The target is a TetR family transcriptional regulator from the Terrabacteria group.

Target sequence: MAEVDTTAQPRERILRAATELLAEGGREAVSTRAVSAAAGVQAQTIYRHFGDMQGLLDEVARQGYAAYLAAKRAQDEGGDPVAQLRRGWDMHVSFGLANPALYRLLYTEPRPGQQFAVAGEAHQVLLRLVERAAEAGRLRTGVEAAAAAIHSSGMGVTLTLIAAQADGRLAHYEGLSDTVREAVLASVLVPGDDAAGPDPQVHRAAVHAVALKTLMRDGVRSLTSGERTLLGEWLDRIAAEDGRADGAAGRRPAT

Starting minibinder sequence: MSFFDDDDDDSEKLKKIIEEVEAALEKSPNPFARSTFPIFLKNNKDMSPKSLIKALKAFLKVVKS

Backbone model:
Amino acid sequence: MAEVDTTAQPRERILRAATELLAEGGREAVSTRAVSAAAGVQAQTIYRHFGDMQGLLDEVARQGYAAYLAAKRAQDEGGDPVAQLRRGWDMHVSFGLANPALYRLLYTEPRPGQQFAVAGEAHQVLLRLVERAAEAGRLRTGVEAAAAAIHSSGMGVTLTLIAAQADGRLAHYEGLSDTVREAVLASVLVPGDDAAGPDPQVHRAAVHAVALKTLMRDGVRSLTSGERTLLGEWLDRIAAEDGRADGAAGRRPAT
Amino acid sequence: MSFFDDDDDDSEKLKKIIEEVEAALEKSPNPFARSTFPIFLKNNKDMSPKSLIKALKAFLKVVKS
């Protein structure tokens, strides 16, 4: 027997009801009628606490994602930033599989202009981890490019596995997340002790250019703003030399 | 002052904070916090005890808010 917990405050009952409806039937199941029935409240109580159904969904997402954000922010002080990137990836995929309706709400339904602030916060966590990898000399691409590659690939894997789970075919994709995670990390991280490119010095210079740019992100007092802009452009060009195919256009040099 | 009692003390602190989180999750209206906790533990099992305790305290604050 499903029991309404009338000892909880109405706001909490409404949030729980909306969360359960979202989990069972997706966004379309979260209607005023369904929520009011499940929470044991009148519709006007929902509107008083949340404004409208979108406001209710915003709060469901905020509360649902806040615990996940706290978990993603967990830092192992002095730990390997690449290990933390792997943990963050695995948590992202696991979160989506455990909460497919919330994941779709957060990652596939936002409209232009970003609908959920908490997704932006998660991106900042990723950016900080990638920055730490760059500062440690572990990154061979720019920080923003690496974060975009990791995020887009992680989202693609997660959505693929969510769809497979809905079809009862999740076992068909065993190992997909590990495979894609390692492929993406290999594309943005310095390989072991060796350079993969045709010129080890070009590779080493690229690694140092990325690290220097990252370490100096807050500015350099001895440089003007114009000089910092130009230095940043030069460091980007140096980093782009690594892995560039012969004849491929990179960023055009200034003349 | 002995500093190596920290390892045994950290293990006891870790057990206590996990129990606190589990108790808070039983009372929480937020099922996403309940689904997140096992994910957090699984993915951070290799974290140092001190760092894990700090992270669990932050998690607990969110669960109770």

All structures and outcomes described here are computed predictions, and none has been tested by experiment.

The first mutant changes the binder's phenylalanine 32 to leucine, in helix 2, and its predicted affinity is much lower than that of the starting design. Leucine still lies against the target's Thr19, Gly64, Asn99 and Leu102. Nearby, however, binder Asn30 loses its hydrogen bond to the backbone of target Gln63, Thr36 leaves target Tyr68, and Ile39 exchanges target Met91 for Ala98. The cost may lie in how the surrounding helix settles.

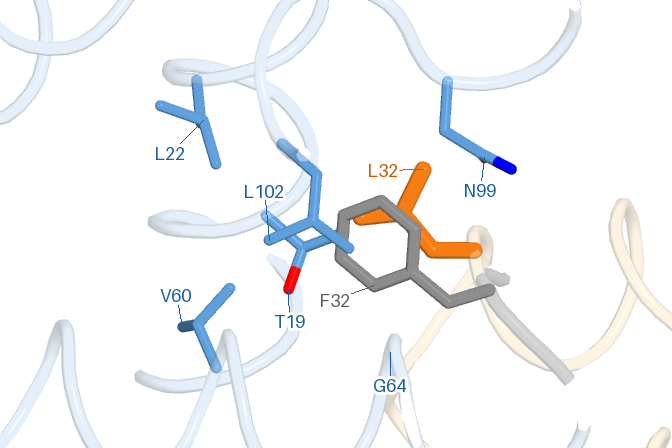
Phenylalanine 32 to leucine, with the old side chain in gray, the new one in orange, and target residues including Thr19, Gly64, Asn99 and Leu102 in blue. Dashes in these pictures mark polar contacts in a single prediction; a bond that most other predictions lack is treated as absent in the text.

Changing phenylalanine 32 to lysine and lysine 54 to glutamate makes binding far less likely, by the model, which can no longer place the binder reliably. Plausibly, the first change brings a charge into a largely nonpolar site, while the second turns a salt bridge from helix 3 to target Glu77 into a repulsion.

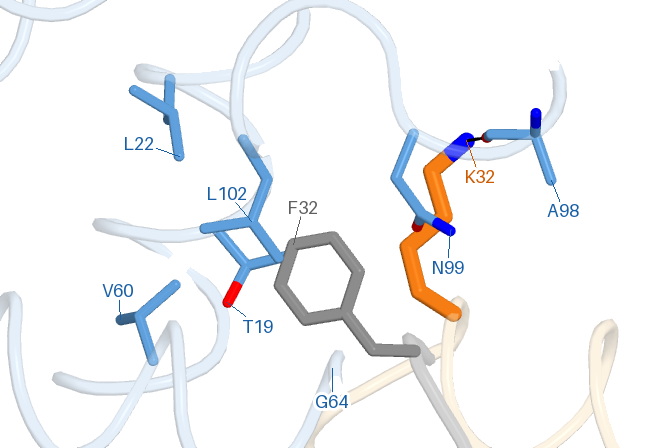
Phenylalanine 32 to lysine, shown with the target's Thr19, Leu22, Gly64 and Leu102.

A mutant with two loop changes, serine 28 to threonine and methionine 47 to histidine, scores below the starting design. Neither residue at position 28 keeps a lasting contact with the target. Met47 rests against the target's loop at Ala74, Gln75 and Asp76, whereas histidine only grazes target Arg87. The binder's Asn44 and Ser48 each lose a hydrogen bond too, suggesting a looser fit between the two loops.

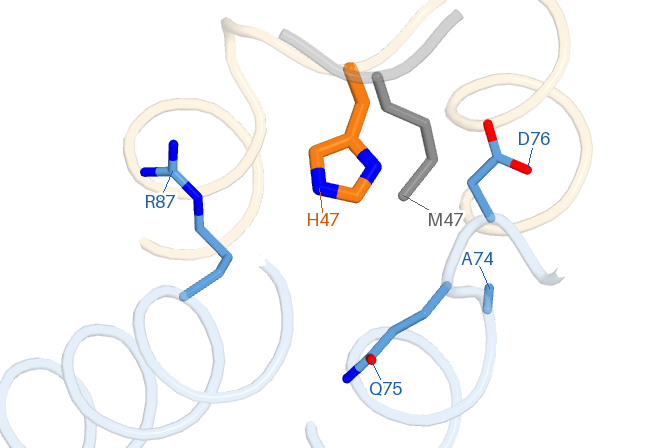
Methionine 47 to histidine, with target Ala74, Gln75, Asp76 and Arg87.

With asparagine 44 to glutamate and methionine 47 to lysine, the design is expected to be a much weaker binder. The original loop residues supply a hydrogen bond to target Arg87 and contact with target Ala74 to Asp76. Two new charges may disturb this arrangement, but the modelled complex is too uncertain to show how.

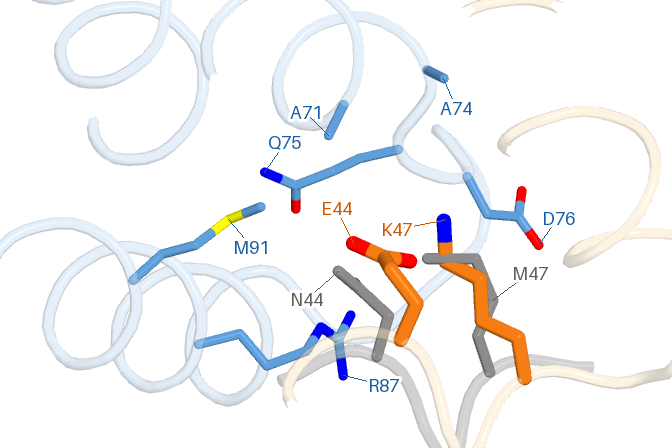
Asparagine 44 to glutamate and methionine 47 to lysine, shown with target Ala74, Gln75, Asp76 and Arg87.

Asparagine 43 to aspartate in helix 2, paired with phenylalanine 59 to asparagine in helix 3, lowers the predicted affinity. Position 43 trades contact with target Asp90 and Met91 for a hydrogen bond to target Ser94. Position 59 keeps target Ala67 but loses Ala71, and the whole binder shifts. Either an acid near Asp90 or a polar amide facing alanines could be responsible.

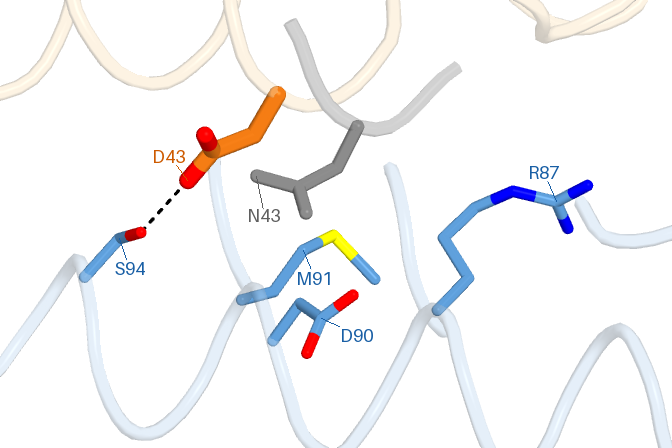
Asparagine 43 to aspartate, with target Arg87, Asp90, Met91 and Ser94.

The mutant combining methionine 47 to tyrosine with lysine 54 to glutamate is predicted to bind more weakly than the starting design. Tyrosine forms a hydrogen bond to the backbone of target Ala74 and leans on target Arg87, but gives up methionine's contacts with Gln75 and Asp76. Glutamate forfeits the salt bridge to target Glu77. The new contacts apparently do not repay these losses.

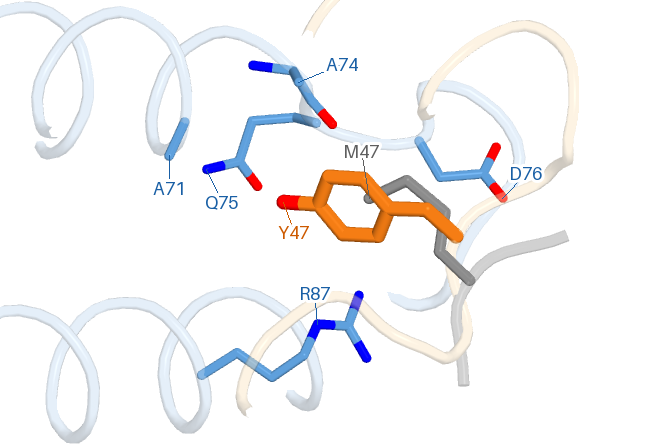
Methionine 47 to tyrosine, shown with the target's Ala74, Gln75, Asp76 and Arg87.

Changing phenylalanine 59 to methionine alone raises the predicted affinity, and this mutant becomes the running best. The ring spans target Ala67 and Ala71, while methionine settles against Ala71. Despite some losses in the binder's loops, helix 2 gains contacts: Phe32 reaches target Leu22, Ile39 reaches target Phe95, and Asn43 bonds to target Ser94. A flexible, nonpolar side chain may suit the alanine-rich surface while letting the neighbouring helix seat better.

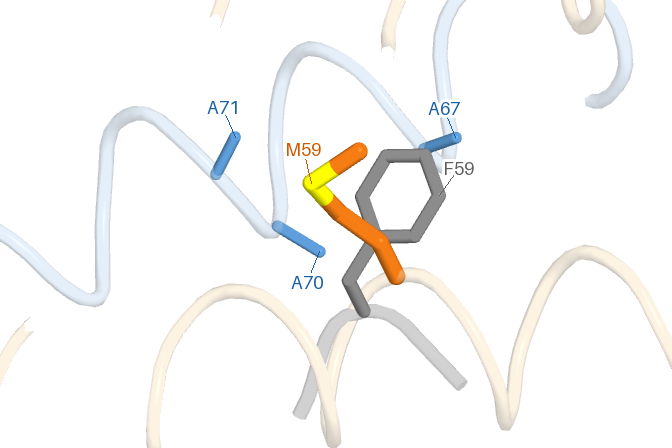
Phenylalanine 59 to methionine, with target Ala67, Ala70 and Ala71.

On this background, leucine 25 to valine and asparagine 43 to histidine give a mutant predicted to bind more tightly, and both changes are carried forward. Position 25, in helix 1, has no stable contact with the target before or after. Histidine preserves asparagine's contacts with target Asp90 and Met91 and its hydrogen bond to Ser94. Elsewhere, binder Phe40 and Ala55 meet target Ala74, and the backbone of binder Ser48 regains its bond to target Asp76. The benefit may be indirect, and cannot be assigned to either change.

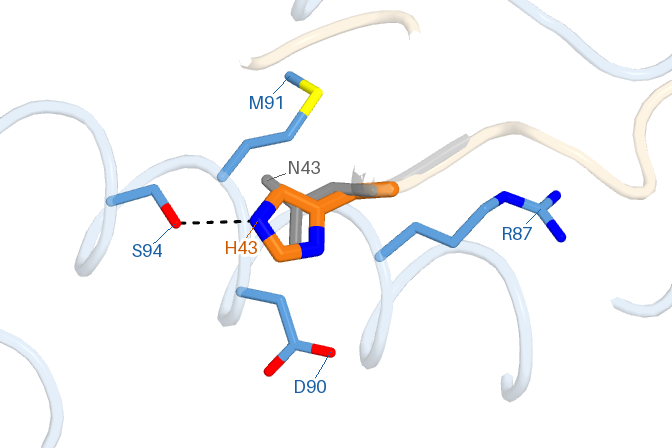
Asparagine 43 to histidine, with target Arg87, Asp90, Met91 and Ser94.

Histidine 43 to lysine, together with methionine 47 to glutamine, scores far below the running best. Lysine remains against target Asp90 and Met91 but lacks the hydrogen bond to Ser94. Glutamine lies against target Arg87 instead of Asp76, and binder Ser48 loses its backbone bond to Asp76. Weakening two neighbouring anchors at once could account for the size of the drop.

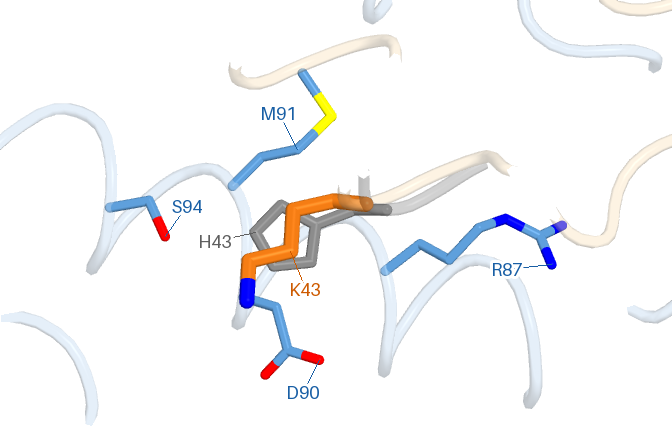
Histidine 43 to lysine, with target Arg87, Asp90, Met91 and Ser94.

Changing valine 63 to isoleucine, near the end of helix 3, leaves predicted affinity essentially unchanged, and valine is retained. Both side chains only brush target Ala67, so the extra carbon seems to have little to act on.

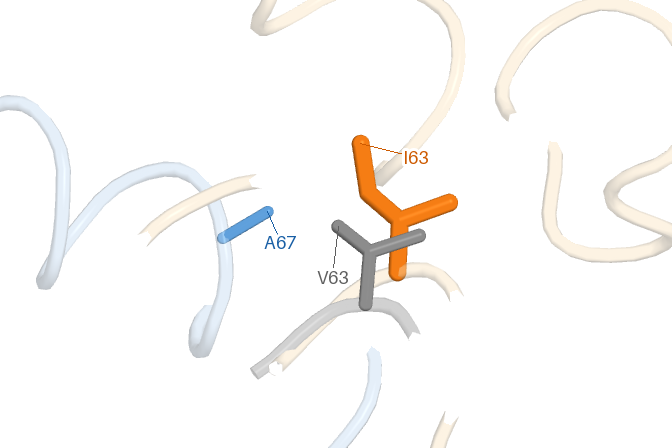
Valine 63 to isoleucine, with target Ala67.

A mutant carrying phenylalanine 32 to valine and serine 35 to threonine, both in helix 2, is expected to be a weaker binder than the running best. Valine keeps target Gly64, Asn99 and Leu102 but falls short of Thr19, Leu22 and Ala23. Threonine preserves serine's hydrogen bond to target Asn99 and adds contact with Ala98. This pair alone does not reveal which change carries the cost.

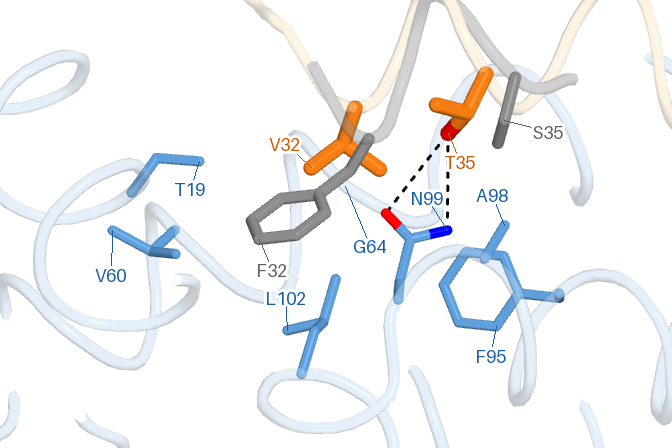
Phenylalanine 32 to valine and serine 35 to threonine, shown with target Thr19, Gly64, Ala98, Asn99 and Leu102.

Alanine 55 to leucine, in helix 3, sharply lowers predicted affinity. Alanine sits against target Ala74, and leucine extends to Ala71 as well. Meanwhile, binder Phe40 loses target Ala74, and binder Ile39 loses target Met91 and Phe95. The larger side chain probably acts as a wedge, gaining contact at the expense of helix 2.

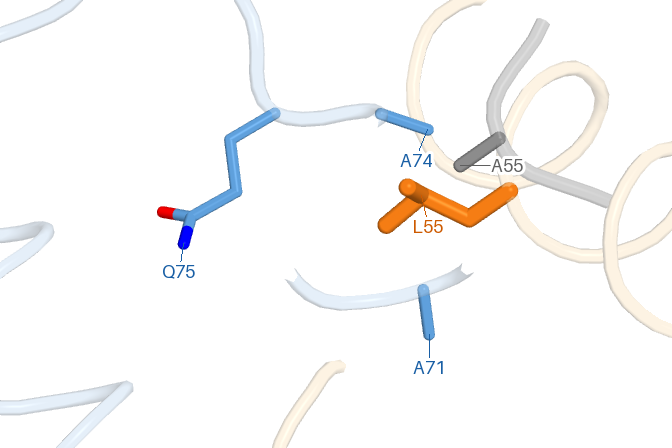
Alanine 55 to leucine, with target Ala71, Ala74 and Gln75.

Made by itself, phenylalanine 32 to valine scores about level with the running best and is not adopted. Valine contacts target Gly64, Phe95 and Asn99, giving up the ring's reach to Thr19, Leu22, Ala23 and Leu102. This implicates Thr35 in the earlier paired loss, at least alongside valine. An aromatic ring at position 32 is thus dispensable here, and the contacts do not settle why leucine fares so poorly in the starting design.

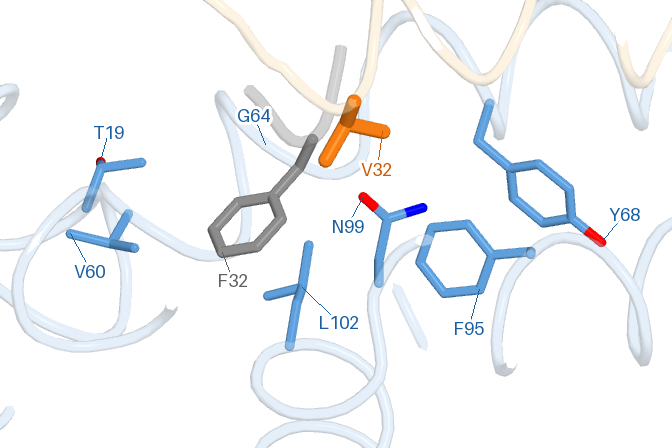
Phenylalanine 32 to valine, shown with target Thr19, Gly64, Phe95 and Asn99.

The combination of alanine 33 to glutamate and alanine 55 to glycine is more likely to bind, by the model, and becomes the running best. Position 33, in helix 2, stays at the margin, now skimming target Ala67 as well as Gly64. Glycine retains only a faint contact with target Ala74. Binder Met47 gains target Gln75 and Arg87, while binder Asn44 loses its bond to Arg87. Relief of crowding at position 55 would agree with the leucine result, but neither change is tested alone.

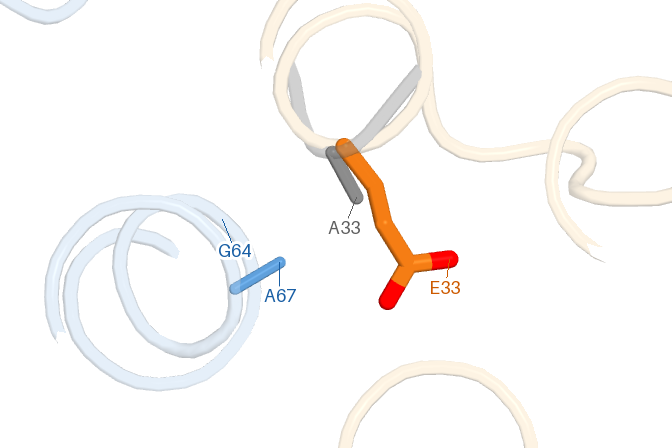
Alanine 33 to glutamate, with target Gly64 and Ala67.

Phenylalanine 40 to tyrosine with valine 63 to isoleucine makes no appreciable difference to predicted affinity, so neither is kept. The helix 2 ring still meets target Ala71 and exchanges Ala74 for Met91, while position 63 remains peripheral. Binder Asn44 recovers its bond to target Arg87 as Met47 loses target Gln75 and Asp76, so gains and losses may cancel.

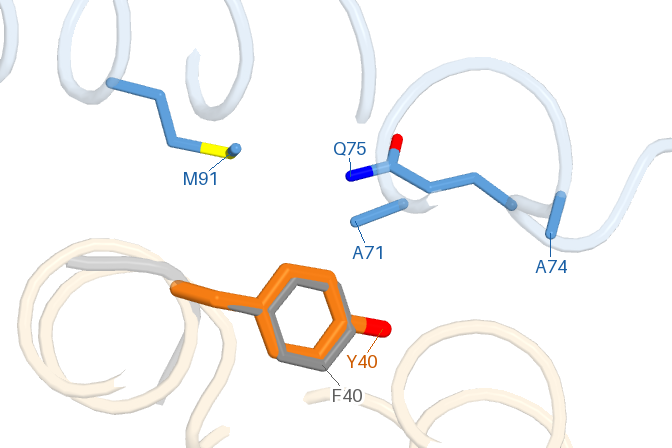
Phenylalanine 40 to tyrosine, with target Ala71, Ala74, Gln75 and Met91.

Changing serine 35 to tyrosine and aspartate 46 to glutamate yields a design predicted to bind more weakly. Tyrosine lies against target Ala98 but loses serine's hydrogen bond to Asn99, presumably because its hydroxyl sits much farther out. Either acid at loop position 46 forms a salt bridge with target Arg87, although binder Met47 now slips from target Asp76 and Arg87 to Glu77. Both changes could contribute.

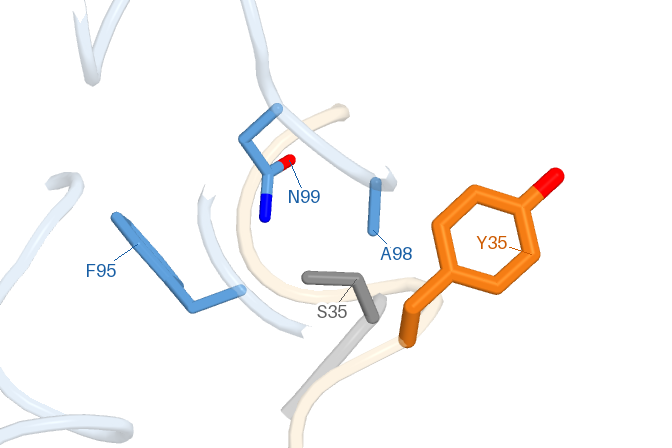
Serine 35 to tyrosine, with target Phe95, Ala98 and Asn99.

The mutant with proline 31 to leucine and serine 35 to arginine scores below the running best. Proline, at the start of helix 2, rests on target Thr19, whereas leucine hardly reaches target Ala23. Arginine keeps the hydrogen bond to target Asn99 and adds another to the backbone of Ala98. The loss of proline or the added bulk at position 35 may outweigh that bond.

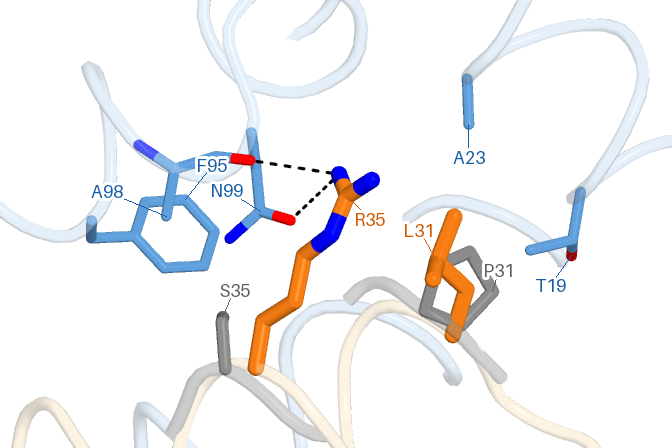
Proline 31 to leucine and serine 35 to arginine, shown with target Thr19, Ala23, Ala98 and Asn99.

With phenylalanine 40 to glutamine and histidine 43 to phenylalanine, predicted affinity is lower than for the running best. Glutamine retains target Ala71 but loses Ala74, placing a polar group on a nonpolar patch. Phe43 covers target Asp90, Met91 and Ser94 and bonds to target Arg87 through its own backbone, but its ring cannot form histidine's hydrogen bond to Ser94. Each site may prefer its former polarity.

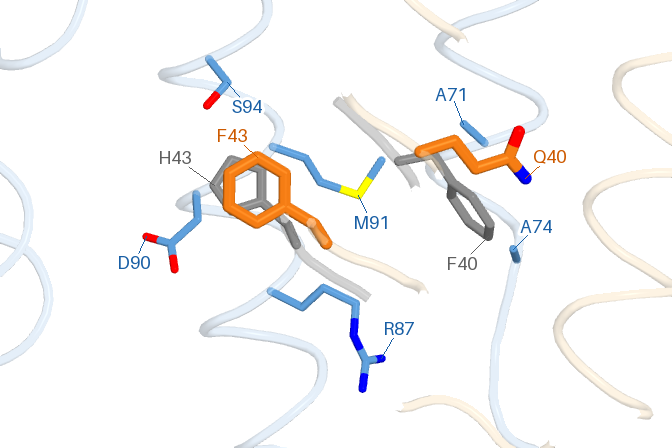
Phenylalanine 40 to glutamine and histidine 43 to phenylalanine, shown with target Ala71, Ala74, Asp90, Met91 and Ser94.

The best design overall carries phenylalanine 59 to methionine, leucine 25 to valine, asparagine 43 to histidine, alanine 33 to glutamate and alanine 55 to glycine. It is predicted to bind much more tightly than the starting design.

Final sequence: MSFFDDDDDDSEKLKKIIEEVEAAVEKSPNPFERSTFPIFLKHNKDMSPKSLIKGLKAMLKVVKS

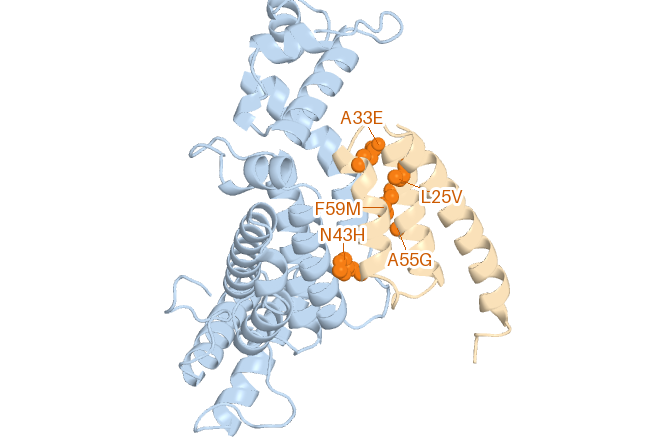
The whole final complex, with the target in pale blue, the binder in pale orange, and side chains that differ from the start as orange spheres.

Against this target, the predictions favor a largely nonpolar face on helix 2 with a few well-placed polar groups. Binder Pro31 and Phe32 cover the site around target Thr19, Thr36 meets target Ala67 and Tyr68, Ile39 meets target Met91 and Phe95, and Phe40 lies on target Ala71 and Ala74. Valine at position 32 and tyrosine at 40 are tolerated. The preferred polar groups are a small serine at 35, bonded to target Asn99, and histidine at 43, which combines surface contact with a bond to target Ser94.

Around the target's loop, the favored design keeps binder Met47 against target Gln75, Asp76 and Arg87, and binder Ser48 and Ser51 bonded to Asp76. Salt bridges join binder Asp46 to target Arg87 and binder Lys54 to target Glu77. Helix 3 does best with a very small residue at 55 and a flexible, nonpolar methionine at 59, with Val62 resting on target Ala66 and Ala67.

The predictions argue most directly against leucine at binder positions 32 and 55. On the less certain evidence of paired changes, they also discourage enlarging Ser35, replacing Met47, reversing the charge at 54, placing a charge at 32 or 43, and putting polar amides at 40 or 59. An added contact is no assurance of higher predicted affinity, especially when it displaces contacts elsewhere.